Substitutions in an antibody Fv modelled against a Vallitalea guaymasensis protein

The target was the carrier domain-containing protein of Vallitalea guaymasensis.

Target sequence (residues cited without a prefix): MTDNNIKEQIVNLINTVKGINLKEEDYDEHLFSSKIDLSPRDLVYVFLKIEELFKTKIPEENIINEDFITINKITEIVSSVR

Starting Fv (heavy chain H: and light chain L:, each numbered sequentially): VH: EVQLVESGGGLIQPGGSLRLSCAASGLTPLDLLSSWVRQAPGKGLEWVSVIVFPYLSEYADSVKGRFTISRDNSKNTLYLQMNSLRAEDTAVYYCARFNNPGFSWGQGTLVTVSS VL: DIQMTQSPSSLSASVGDRVTITCQASQDINDFLNWYQQKPGKAPKLLIYDADNLKTGVPSRFSGSGSGTDFTFTISSLQPEDIATYYCQQDYSSSMTFGQGTRLEIK

Backbone model:
């Protein structure tokens, strides 16, 4: 699965969770920023759904390093663990 | 199933400090959200603190500035550092870890703050 | 913080009765509302999650409903082993606030 396919699925998930329509200019936006405004519970839900969707386990080091904070960074994580 | 065991409770004088531990064992998923909840004798459940991912911690107003939540991922252990303890902090303290759906709970550890 | 107001604070009923407990949130919490049972000296036990989902292994006489600010917990036919205190708990924010509890007794 290409990075673009992975990114599209992550974008669709977040769009569904927040009821929004993210554009490419938003893909480096922090998920907690006022523009996207995920709550901590939303972020936990998104994390779990990504593991389910891509049938993978995200290493804790990616969380500790704050790598799970933008669409582009999440795409990189998923690409690297698959 | 994850199993949670609290420890570190006891009797302490007002103004004292205690550190509670919550050790997780068994099949444990990544700890994304963990909380401390307390229950004073004969009273209801009161949320104390939460840690969500490594970079977000929140506290009830009654404990802000006195309590600190933390975790040690290498030991799969959640902590609550309690400083400047007061009589009203007397309670059974439970740890709870998000384990979709809902939370897994420990058995509790009693903290008594009394002269 | 999101305030959870639970009613009644205590309740006495007979075996076989239908029991209803209500919970009101101070703001819209969608369906992020859980119901717990707690027996003396024990940790709370999850019965219902996300307003109306029965936890695996919980008897079908327990149910929940509601969304937004108003939620209901029901025991369709009270059994002796249901003596406990019941709590609602919001799961919408990270603060996880609880209702004050409803103590249920058998007549």
């Amino acid at each position: 699965m290409t990075d673009n396919n992975i990114k599209e699925q992550i974008v669709n998930l977040i769009n569904t969770v927040k009821g929004i329509n993210l554009k490419e200019e938003d893909y480096d936006e922090h998920l907690f920023s006022s523009k996207i405004d995920l709550s901590p519970r939303d972020l936990v839900y998104v994390f779990l759904k990504i593991e389910e969707l891509f049938k993978t386990k995200i290493p804790e080091e990616n969380i500790i390093n704050e790598d799970f904070i933008t669409i582009n960074k999440i795409t990189e994580i998923v690409s690297s663990v698959r | 199933e994850v199993q949670l065991v609290e420890s570190g409770g006891g009797l302490i004088q007002p103004g004292g400090s205690l550190r509670l531990s919550c050790a997780a064992s068994g099949l444990t998923p990544l700890d994304l959200l963990s909380s401390w909840v307390r229950q004073a004798p004969g009273k209801g459940l009161e949320w104390v603190s939460v840690i969500v991912f490594p970079y977000l911690s929140e506290y009830a107003d009654s404990v802000k500035g006195r309590f600190t939540i933390s975790r040690d991922n290498s030991k799969n252990t959640l902590y609550l550092q309690m400083n400047s303890l007061r009589a009203e902090d007397t309670a059974v303290y439970y740890c709870a870890r998000f384990n979709n759906p809902g939370f897994s709970w420990g058995q509790g550890t009693l903290v008594t703050v009394s002269s | 913080d999101i305030q959870m107001t639970q009613s009644p604070s205590s309740l006495s009923a007979s075996v076989g009765d239908r029991v209803t407990i209500t919970c009101q949130a101070s703001q819209d919490i969608n369906d992020f509302l859980n119901w717990y049972q707690q027996k003396p000296g024990k940790a709370p036990k999850l019965l219902i999650y996300d307003a109306d989902n029965l936890k695996t292994g919980v008897p079908s006489r327990f149910s929940g409903s509601g969304s937004g600010t108003d939620f209901t917990f029901t025991i369709s036919s009270l059994q002796p082993e249901d003596i406990a205190t019941y709590y609602c708990q919001q799961d919408y924010s990270s603060s996880m606030t609880f209702g004050q509890g409803t103590r249920l007794e058998i007549k």

All structures were computational predictions, and all outcomes were calculated from their binding interfaces rather than measured.

Trial 1. H:L30->H replaced a CDR-H1 leucine that only grazed E60. Predicted affinity was essentially unchanged, and the starting design remained the incumbent. The histidine lay near F47, I58 and I63 but hardly engaged them, so one marginal contact seemed to have been exchanged for others.

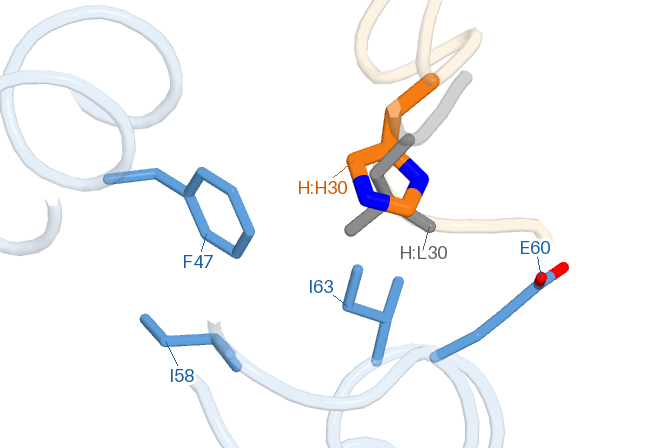
H:L30->H near F47, I58, E60 and I63, with the old side chain gray, the new one orange and target residues blue. Only one of the repeated predictions is pictured each time, with dashes for its possible hydrogen bonds; the text goes by what most predictions agree on, which may be fewer bonds.

Trial 2. H:L30->R replaced the same loosely engaged leucine. Predicted affinity increased, and the variant became the incumbent. The arginine packed against F47, formed salt bridges with E51 and E60, and hydrogen-bonded to the I58 backbone. Its length and charge probably suited this acidic patch, although new packing by H:L33, H:Y55 and L:F32 may also have contributed.

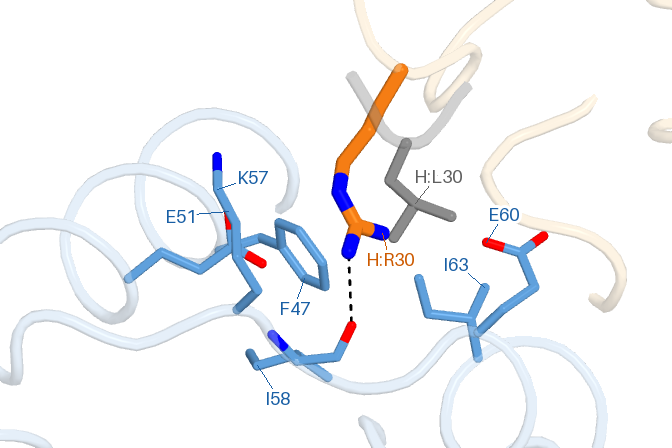
H:L30->R with F47, E51, K57, I58, E60 and I63.

Trial 3. L:S93->G and L:S94->H were made together in CDR-L3, where the first serine brushed S39 and P40 and the second rested on P40. The pair increased predicted affinity and was carried forward. The glycine remained peripheral, while the histidine packed against S39; several heavy-chain contacts also shifted. A larger polar side chain may have fitted this target loop better, but neither substitution could be credited alone.

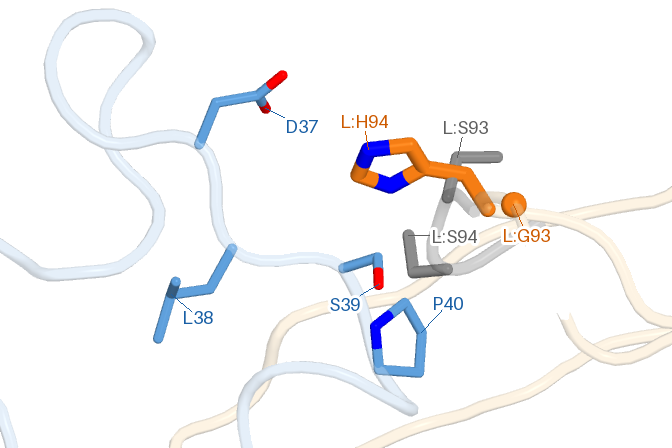
L:S93->G and L:S94->H beside D37, L38, S39 and P40.

Trial 4. L:H94->R exchanged the histidine lying against S39. No appreciable change in predicted affinity followed, and histidine was kept. The arginine formed a salt bridge with D37, hydrogen-bonded to the backbone of target F32 and packed on P40, which H:L33 no longer contacted. The site apparently accepted either polar residue, with no net reward for the charge pair.

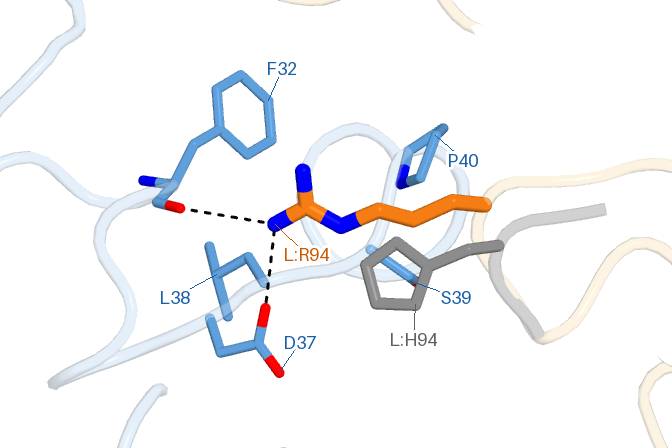
L:H94->R with target F32, D37, L38, S39 and P40.

Trial 5. H:F53->V and H:L56->I altered CDR-H2, where the phenylalanine packed against I63, E66 and F68, and the leucine against target F32 and P40. Predicted affinity stayed about level, and the pair was not adopted. The isoleucine preserved the leucine's contacts, but the short valine made no stable contact. The contacts did not explain why that loss was tolerated.

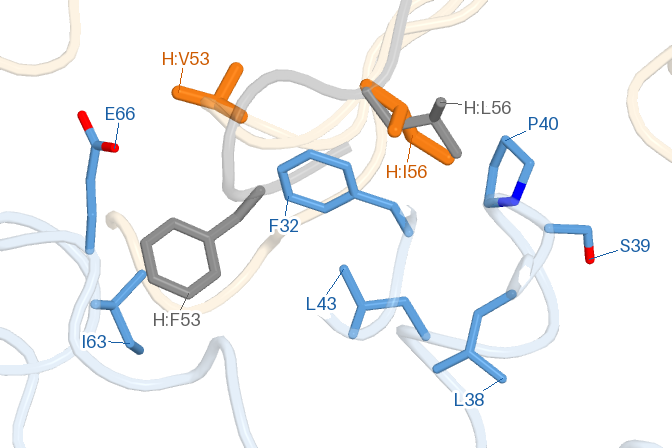
H:F53->V and H:L56->I with target F32, L38, S39, P40, L43, I63 and E66.

Trial 6. H:L32->T replaced a CDR-H1 leucine resting on V44 and F47. The variant matched the incumbent in predicted affinity and was set aside. Threonine reached both of the same helix residues, suggesting that a smaller, partly polar side chain could cover this nonpolar surface adequately.

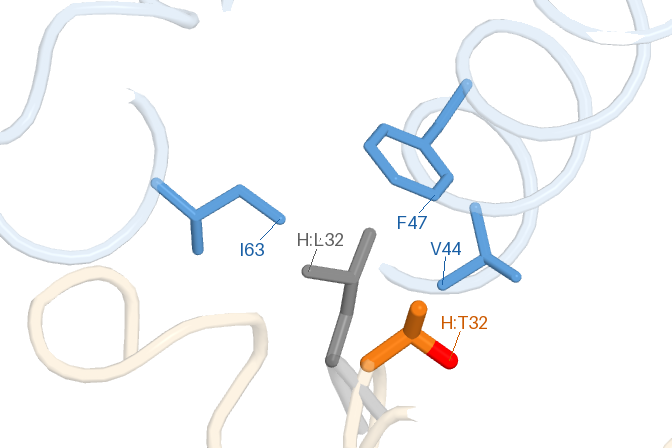
H:L32->T facing V44, F47 and I63.

Trial 7. L:H94->L replaced the CDR-L3 histidine that contacted S39. Predicted affinity decreased sharply, and the substitution was rejected. The complex could not be modelled with confidence, so no new contacts could be assigned. Serine, histidine and arginine had all been accommodated here, hinting that the neighborhood of D37 and S39 favored a side chain able to form hydrogen bonds.

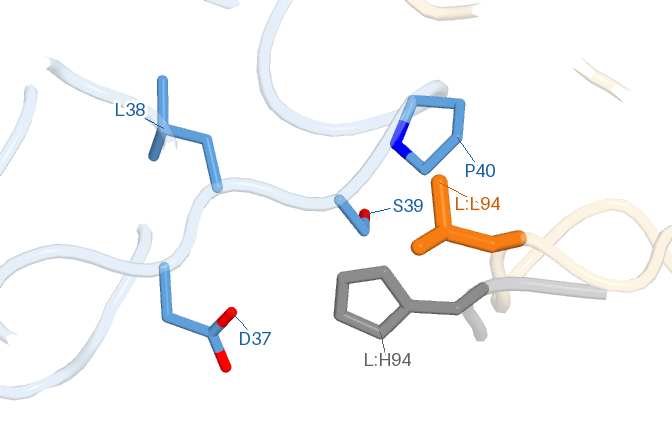
L:H94->L, laid onto the earlier design's pose, with D37, L38, S39 and P40.

Trial 8. H:R30->N removed an arginine that paired with E51, hydrogen-bonded to the I58 backbone and packed against E60, I63 and the like-charged K57. Predicted affinity barely moved, and arginine was retained. The asparagine had no persistent target contact, but H:L32 gained packing on L48, and H:F53 on L43 and F47. These gains and relief of repulsion from K57 may have compensated; the salt bridge was evidently dispensable in this background.

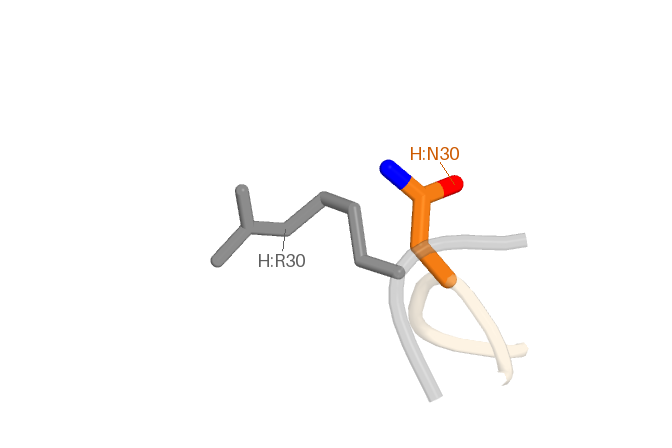
H:R30->N, with the old binder laid onto the new pose and no target residue close enough to be drawn.

Trial 9. H:P54->A replaced a CDR-H2 proline that packed against target F32, E66 and I69. A large increase in predicted affinity made this variant the incumbent. The alanine packed on I64 and formed a backbone-to-backbone hydrogen bond with I63. Proline lacks an amide hydrogen and restricts the main chain, so its removal plausibly allowed this pairing. H:R30 and H:F53 also regained contact with F47, and H:L32 with L48.

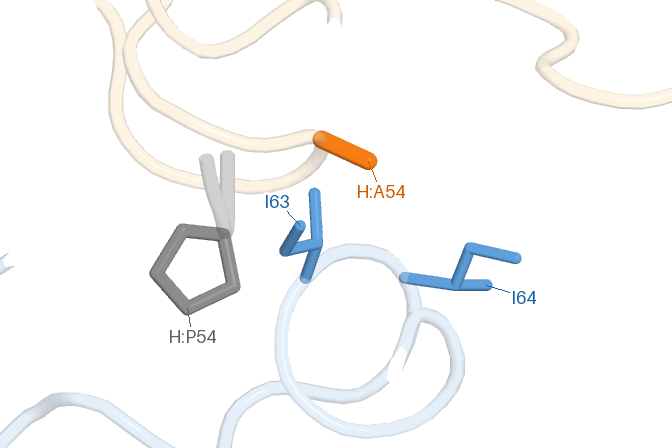
H:P54->A beside I63 and I64, with the old binder laid onto the new pose.

Trial 10. H:Y55->H replaced a CDR-H2 tyrosine that hydrogen-bonded to the backbones of N62 and F68 and packed against I63, I64, N65, E66 and I69. Predicted affinity decreased, so tyrosine stayed. The histidine touched only E66, and H:A54 lost both its hydrogen bond and its packing. The shorter ring probably could not span the site and hold the loop in place, and a new salt bridge from H:R71 to E60 did not make up the difference.

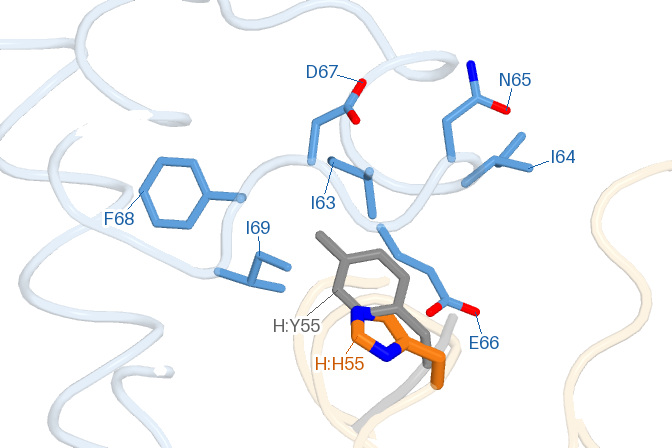
H:Y55->H with I63, I64, N65, E66, D67, F68 and I69.

Trial 11. L:Y92->R changed a CDR-L3 residue that hydrogen-bonded to S39 through its own backbone. The effect on predicted affinity was negligible, and the incumbent stood. The arginine kept that bond and added a salt bridge with D42, but also approached K18. Attraction and repulsion may have cancelled.

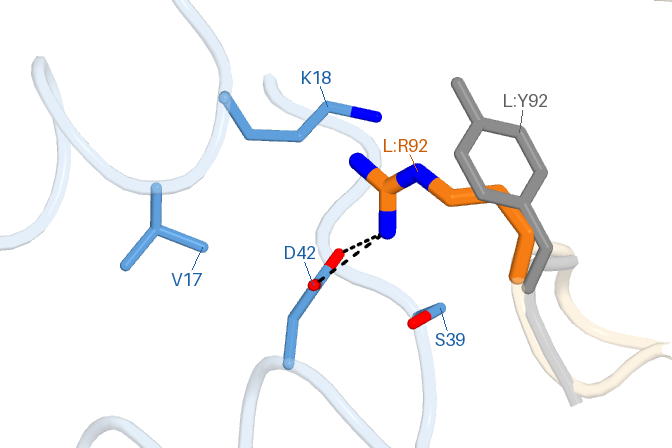
L:Y92->R near V17, K18, S39 and D42.

Trial 12. L:F32->Q replaced a CDR-L1 phenylalanine lying against R41. Predicted affinity held steady, and the substitution was not kept. Glutamine also packed on R41, suggesting that this contact did not require an aromatic ring.

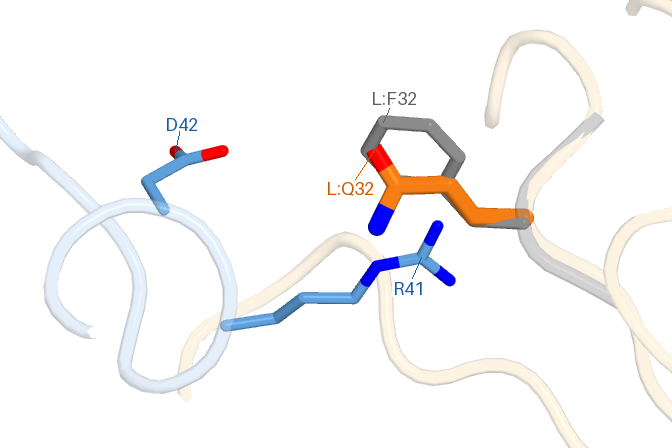
L:F32->Q next to R41 and D42.

Trial 13. H:Y55->H was combined with L:F32->E, removing the tyrosine's network between N62 and I69 and the phenylalanine on R41. Together they decreased predicted affinity and were discarded. The histidine again contacted only E66, and H:A54 again disengaged. The glutamate formed a salt bridge with R41 but sat close to the like-charged D42. Given trial 10, the histidine was the likely cause, and the glutamate did not rescue it.

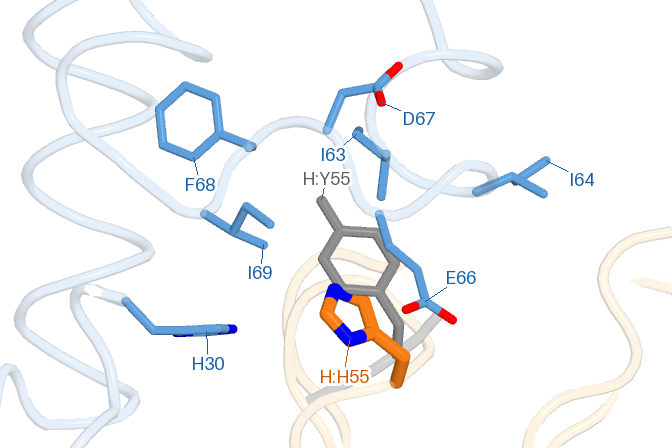
H:Y55->H with target H30, I63, I64, E66, D67, F68 and I69.

Trial 14. H:F53->L replaced the phenylalanine now packed against F47, I63 and F68. Predicted affinity decreased steeply, and the incumbent was retained. Leucine still reached F47 and F68 but not I63, which also lost its contact with H:L32 and its hydrogen bond with H:A54. The ring may have supported that backbone pairing. Valine had been tolerated in trial 5, alongside H:L56->I, but before the pairing existed, so the need for phenylalanine possibly depended on H:A54.

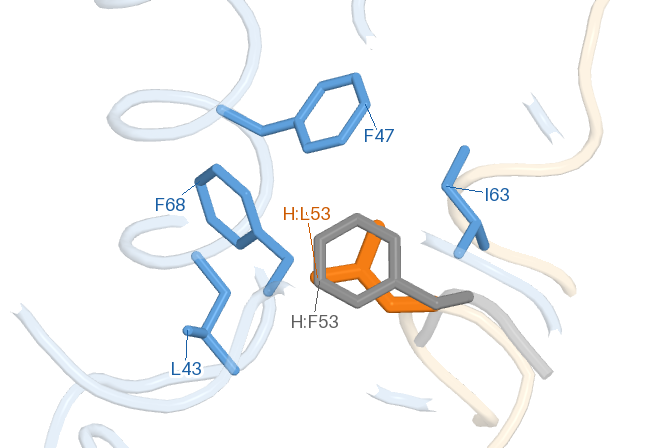
H:F53->L among L43, F47, I63 and F68.

Trial 15. H:F98->L and L:D91->A replaced a CDR-H3 phenylalanine packed on V44 and a CDR-L3 aspartate salt-bridged to R41. Predicted affinity remained about the same, and neither was adopted. Both new residues only skimmed their former partners. These contacts may have been partly redundant, since H:L32 and H:L33 also covered V44, and L:D50 also paired with R41.

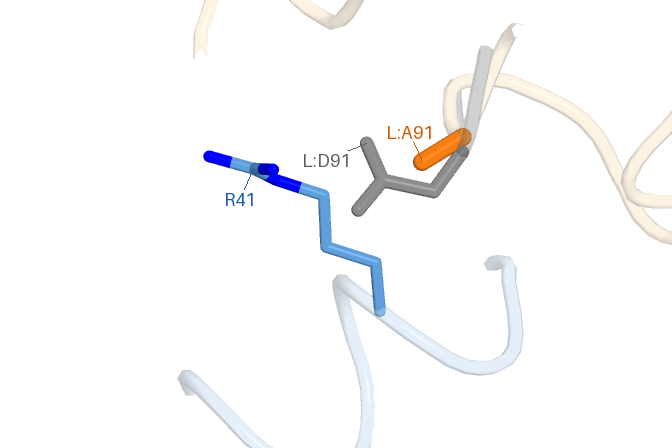
L:D91->A beside R41.

The best design was the incumbent from trial 9, carrying H:L30->R, H:P54->A, L:S93->G and L:S94->H. Its interface was confidently modelled, and its predicted affinity was far above that of the starting Fv.

Final sequence: VH: EVQLVESGGGLIQPGGSLRLSCAASGLTPRDLLSSWVRQAPGKGLEWVSVIVFAYLSEYADSVKGRFTISRDNSKNTLYLQMNSLRAEDTAVYYCARFNNPGFSWGQGTLVTVSS VL: DIQMTQSPSSLSASVGDRVTITCQASQDINDFLNWYQQKPGKAPKLLIYDADNLKTGVPSRFSGSGSGTDFTFTISSLQPEDIATYYCQQDYGHSMTFGQGTRLEIK

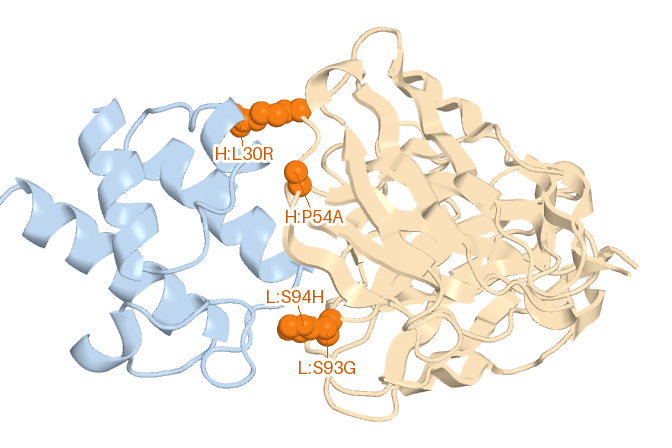
The final complex, with the target pale blue, the binder pale orange and side chains that differ from the start as orange spheres.

Overall, the predictions favored close engagement of the target's N62 to I69 segment by CDR-H2: alanine rather than proline at H:54 to pair with the I63 backbone, phenylalanine at H:53 against F47, I63 and F68, and tyrosine at H:55 to reach the N62 and F68 backbones. They also favored a polar residue at L:94 beside D37 and S39, where the final histidine hydrogen-bonded to D37 and the L38 backbone. Arginine at H:30 suited the patch around E51 but was not essential, and the contacts with V44 and R41 tolerated some variation. The substitutions to avoid were leucine at L:94 and, with H:A54 in place, leucine at H:53 or histidine at H:55. Additional salt bridges from the light chain brought no evident predicted gain, whether or not a like charge lay nearby.